The target was Ankyrin, from Gammaproteobacteria.

Target sequence: MTDKNEQGIANFAALKTAIVNGEEKLIKELLSKQPMQELEKGYLLDLAKMNDNRDIIKLIEDIPEQK

Starting antibody Fv, numbered sequentially along each chain: VH: QVQLQQSGPRLVRPSQTLSLTCAISGDSSSGSIIFWSWIRQSPSRGLEWLGRTYPKKSGRNDYAVSVKSRITVNPDTSRNQFTLQLNSVTPEDTALYYCARRLFLLEGEFGAYIDYWGQGTLVTVSS VL: QSALTQPASVSGSPGQSITISCTGTSSNVGWFDAVNWYQQHPDKAPKVLLYEVSKRPSGVSSRFSGSKSGNTASLTISGLQAEDQADYHCSSYAYLSQFVFGGGTKLTVL

All structures and effects on binding described here were a prediction model's estimates, not measurements.

## Mutant 1: heavy Phe35 and Pro55

Heavy phenylalanine 35 was changed to tyrosine, and heavy proline 55 to isoleucine. Both old residues lay against target Met50, the phenylalanine also against Asp46. Together the swaps were predicted to be harmless but no help, so the starting design remained the parent, the base for further swaps. The tyrosine kept the ring contacts and hydrogen-bonded to the target backbone, while the isoleucine found no steady partner. Gain and loss may have cancelled.

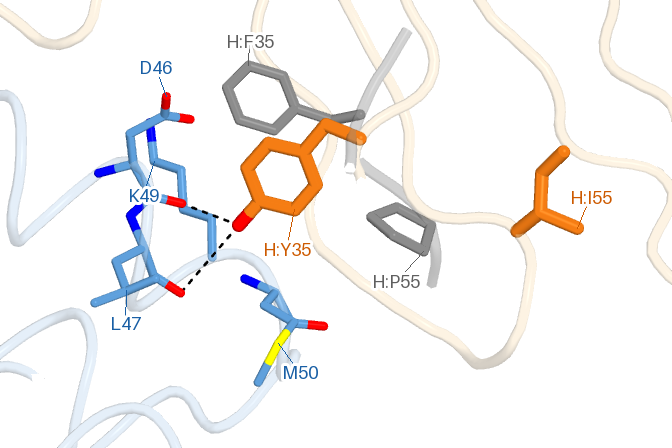
Heavy phenylalanine 35 to tyrosine and proline 55 to isoleucine, with old side chains gray, new ones orange, and target Asp46, Leu47, Lys49 and Met50 blue. Throughout, dashed lines are the polar contacts of just the one model drawn; the text goes by what most predictions agree on, which may be fewer bonds.

## Mutant 2: heavy Gly111

Heavy glycine 111, whose backbone hydrogen-bonded to target Tyr43, was swapped to phenylalanine. Computed binding went down, and the glycine stayed. The model could not place the new residue reliably; possibly this part of the loop had no room for a ring.

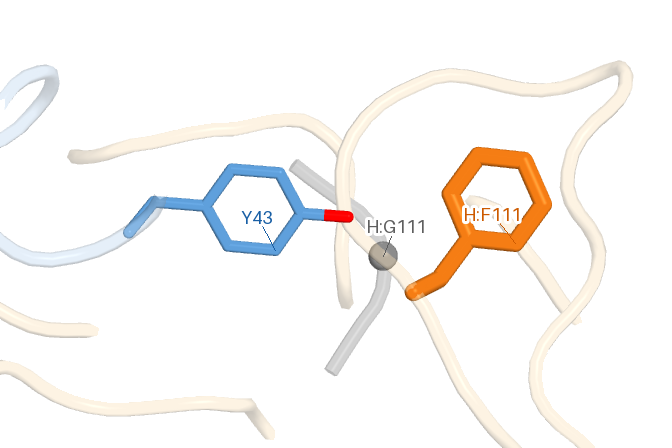
Heavy glycine 111 to phenylalanine, beside target Tyr43.

## Mutant 3: heavy Ala112

Heavy alanine 112, which only grazed target Tyr43, was changed to valine. This mutant was less likely to bind, by the model, and was dropped. Valine pressed against Tyr43, but that residue's hydrogen bond to heavy Gly111 disappeared. The branched side chain probably disturbed the loop's fit around the tyrosine.

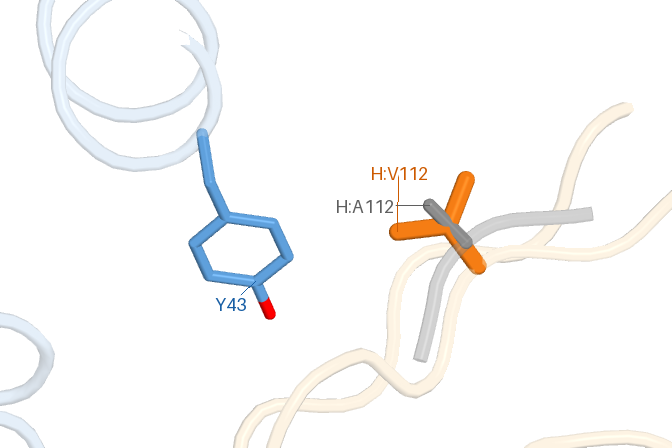
Heavy alanine 112 to valine, beside target Tyr43.

## Mutant 4: heavy Phe104

Heavy phenylalanine 104, nestled among target Tyr43, Asp46, Leu47 and Met50, was swapped to tyrosine. The swap was predicted to boost binding, and this mutant became the parent. The ring kept its neighbors except Met50 and gained a hydrogen bond to Asp46. Tyrosine seemed to suit a site where a carboxylate bordered nonpolar surface, offering a hydroxyl to one and a ring to the other.

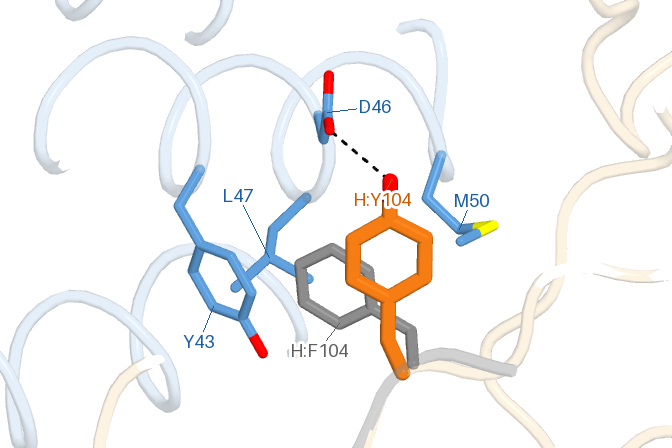
Heavy phenylalanine 104 to tyrosine, among target Tyr43, Asp46, Leu47 and Met50.

## Mutant 5: heavy Ile33

Heavy isoleucine 33, resting on target Val20 and Met50, was changed to leucine. Predicted binding was stronger, and the swap was carried forward. Leucine touched the same residues, and heavy Tyr104 now reached Met50. Moving the side chain's branch point may have let this hydrophobic cluster settle more snugly.

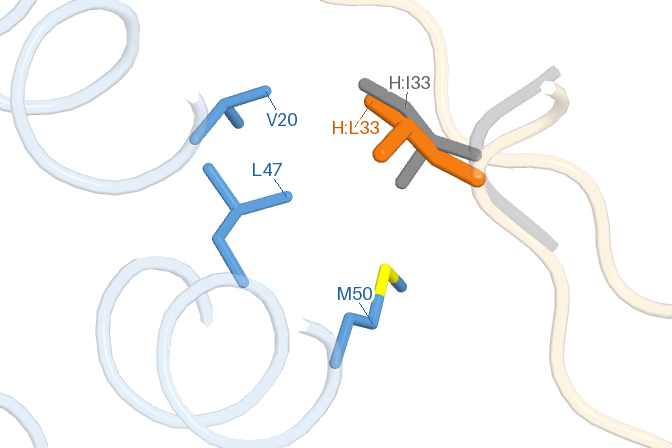
Heavy isoleucine 33 to leucine, near target Val20, Leu47 and Met50.

## Mutant 6: heavy Arg52

Heavy arginine 52, which formed a salt bridge with target Asp46, was swapped to histidine. The change was predicted to be harmful and was not kept. Histidine, shorter and mostly uncharged, scarcely reached Asp46. The lost bridge or an awkward fit of the ring could have been responsible.

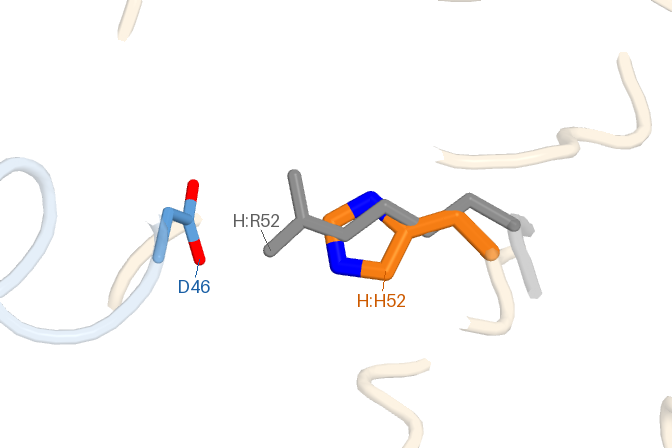
Heavy arginine 52 to histidine, near target Asp46.

## Mutant 7: light Phe32

Light phenylalanine 32, lying across target Gln37, Leu39 and Glu40, was changed to leucine. Computed binding fell sharply, and the parent stood. Leucine reached only Leu39. Heavy Arg102, Leu106 and Phe110 also lost their respective contacts with target Asp46, Leu47 and Leu39, suggesting that the broad ring had helped seat both chains.

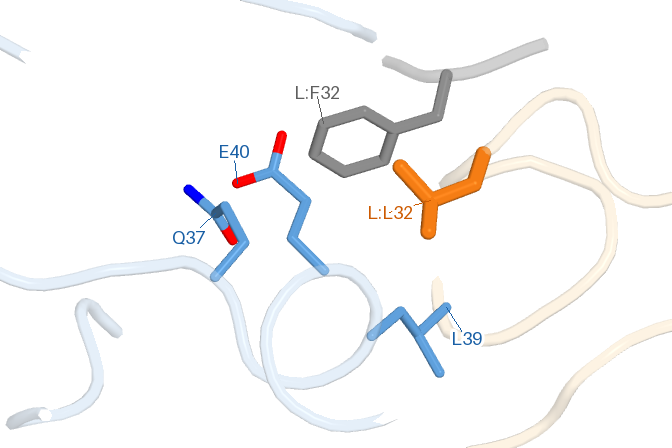
Light phenylalanine 32 to leucine, beside target Gln37, Leu39 and Glu40.

## Mutant 8: light Tyr93 and Tyr95

Light tyrosine 93 was swapped to arginine, and light tyrosine 95 to serine. The former touched target Leu39, Gly42, Tyr43 and Asp46, hydrogen-bonding to Asp46 and the Gly42 backbone; the latter leaned on target Glu38. The pair was predicted to be helpful, and both entered the parent.

Arginine kept the Gly42 bond and formed a salt bridge with Asp46, which lost its bridge to heavy Arg102. Serine made little contact, but light Leu96 gained a backbone hydrogen bond to target Glu38, and light Trp31 bonded to target Glu40. Charge pairing, a less crowded loop or both may have helped; neither swap was tried alone.

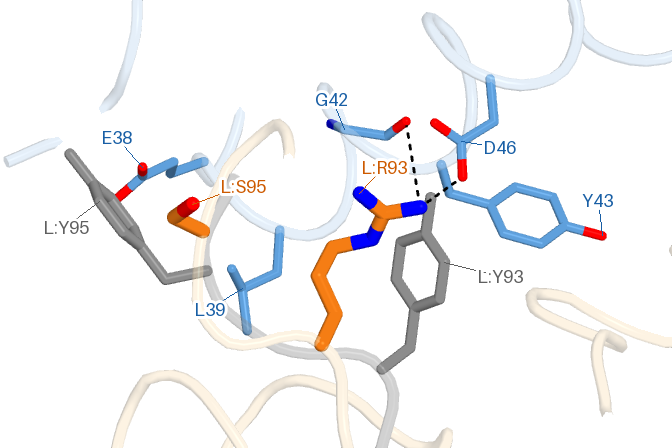
Light tyrosine 93 to arginine and tyrosine 95 to serine, with target Glu38, Leu39, Gly42, Tyr43 and Asp46.

## Mutant 9: heavy Glu109

Heavy glutamate 109 was changed to proline. It had touched target Phe12, bonded through its backbone to target Lys16 and sat near the like charge of target Glu40. Predicted binding hardly moved, so glutamate stayed. Proline preserved the Phe12 and Lys16 contacts and reached target Met1. The backbone apparently mattered more here than the charge.

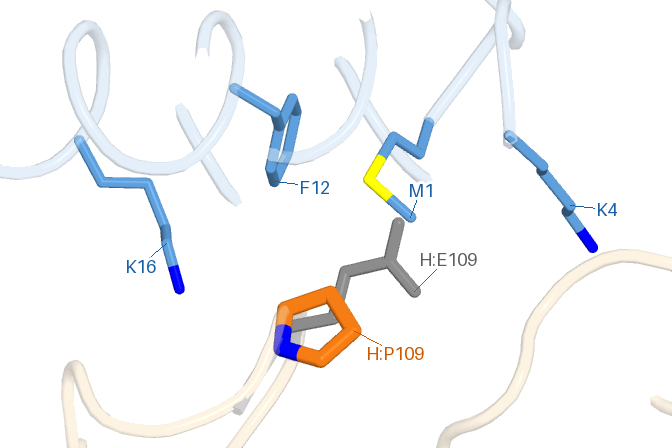
Heavy glutamate 109 to proline, near target Met1, Lys4, Phe12 and Lys16.

## Mutant 10: heavy Arg60

Heavy arginine 60, which merely brushed target Lys49 and Glu61, was swapped to tyrosine. By the model, the mutant was about as likely to bind as the parent, which was retained. Tyrosine met target Lys49, Asp52 and Ile57 and hydrogen-bonded to Asp52. However, light Trp31 and Arg93 lost hydrogen bonds to the target, perhaps offsetting that gain.

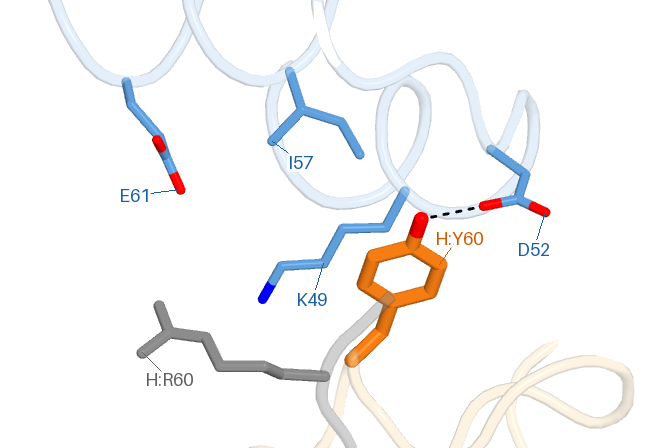
Heavy arginine 60 to tyrosine, near target Lys49, Asp52, Ile57 and Glu61.

## Mutant 11: heavy Ile34

Heavy isoleucine 34, in glancing contact with target Met50, was shortened to valine. Computed binding stayed about level, and the parent was unchanged. Valine was similarly peripheral, so the missing carbon had probably contributed little.

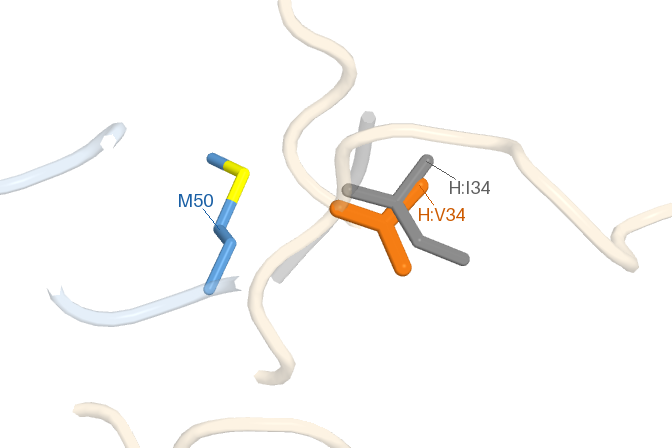
Heavy isoleucine 34 to valine, near target Met50.

## Mutant 12: heavy Arg52

Heavy arginine 52, bridged to target Asp46 but close to positively charged target Lys49, was changed to asparagine. The swap was predicted to be harmless, though without benefit, and was set aside. Asparagine made no lasting target contact, so the bridge was dispensable in this parent. Light Arg93, absent when histidine was tried, may have satisfied Asp46, or relief of repulsion from Lys49 may have balanced the loss.

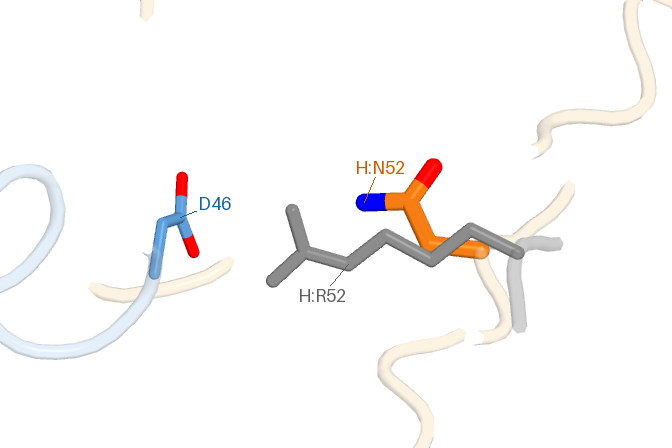
Heavy arginine 52 to asparagine, near target Asp46.

## Mutant 13: heavy Tyr54

Heavy tyrosine 54, which lay against target Lys49, was swapped to glycine. Predicted binding was much the same, and tyrosine was retained. Glycine had no steady partner, while heavy Pro55 met target Met50 and heavy Phe110 regained target Leu39. These adjustments may have compensated for the missing ring and for a hydrogen bond lost by light Trp31.

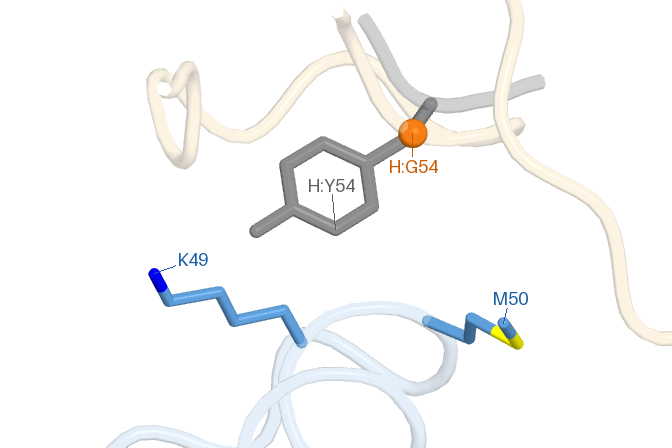
Heavy tyrosine 54 to glycine, near target Lys49 and Met50.

## Mutant 14: light Arg93

Light arginine 93 was changed to glutamine. It had touched target Leu39, hydrogen-bonded to the Gly42 backbone and paired with Asp46. The swap was predicted to diminish binding greatly and was discarded. Glutamine kept only Leu39, and light Trp31 and Leu96 lost their hydrogen bonds to the target. Both tyrosine and arginine had bonded to Gly42 and Asp46, so this position probably needed a donor long enough to reach them.

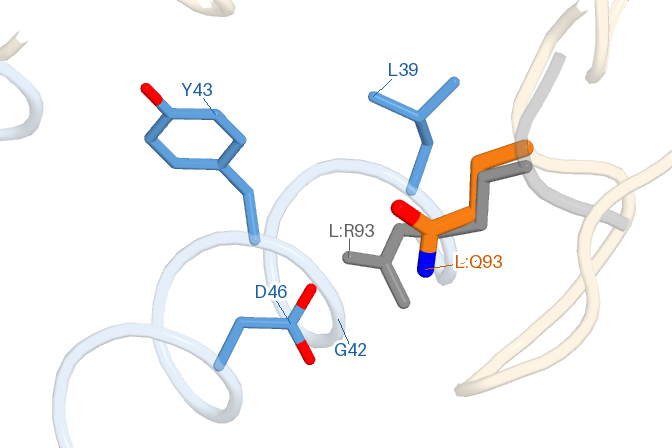
Light arginine 93 to glutamine, with target Leu39, Gly42, Tyr43 and Asp46.

## Mutant 15: heavy Leu105

Heavy leucine 105, whose backbone hydrogen-bonded to target Tyr43, was swapped to methionine. Computed binding showed little change, and leucine stayed. The bond persisted, presumably because it did not depend on which of these side chains was present.

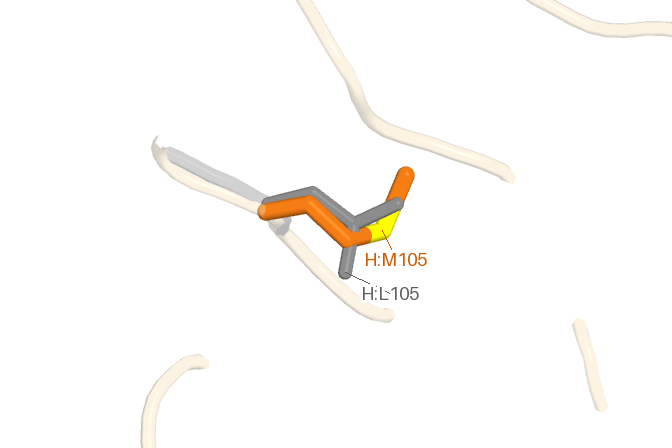
Heavy leucine 105 to methionine, with no target residue close enough to be drawn.

## The final design

The best design was mutant 8, combining heavy isoleucine 33 to leucine and phenylalanine 104 to tyrosine with light tyrosine 93 to arginine and tyrosine 95 to serine. Its predicted binding was far stronger than the starting design's, and its interface was modelled with confidence.

Final sequence: VH: QVQLQQSGPRLVRPSQTLSLTCAISGDSSSGSLIFWSWIRQSPSRGLEWLGRTYPKKSGRNDYAVSVKSRITVNPDTSRNQFTLQLNSVTPEDTALYYCARRLYLLEGEFGAYIDYWGQGTLVTVSS VL: QSALTQPASVSGSPGQSITISCTGTSSNVGWFDAVNWYQQHPDKAPKVLLYEVSKRPSGVSSRFSGSKSGNTASLTISGLQAEDQADYHCSSRASLSQFVFGGGTKLTVL

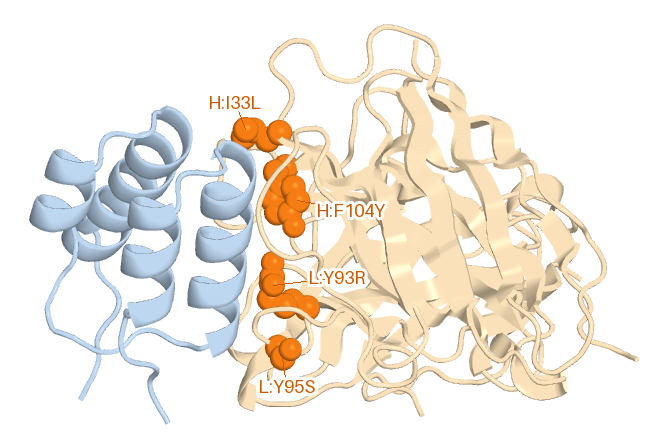
The final complex, with the target pale blue, the binder pale orange and side chains that differed from the start as orange spheres.

## What the target favored

The predictions favored long hydrogen-bond donors around target Asp46: tyrosine at heavy 104 and arginine at light 93, the latter introduced with serine at light 95. They also preferred leucine at heavy 33 against target Val20 and Met50, and an aromatic ring at light 32 over target Leu39 and Glu40. The third heavy loop held target Lys16 and Tyr43 through its backbone and fared best with small residues at 111 and 112.

The swaps to avoid, by the model, were added bulk at those small positions, leucine at light 32, glutamine at light 93 and histidine at heavy 52. Heavy 34, 54, 60, 105 and 109 tolerated the swaps tried, but even added contacts there brought no predicted gain.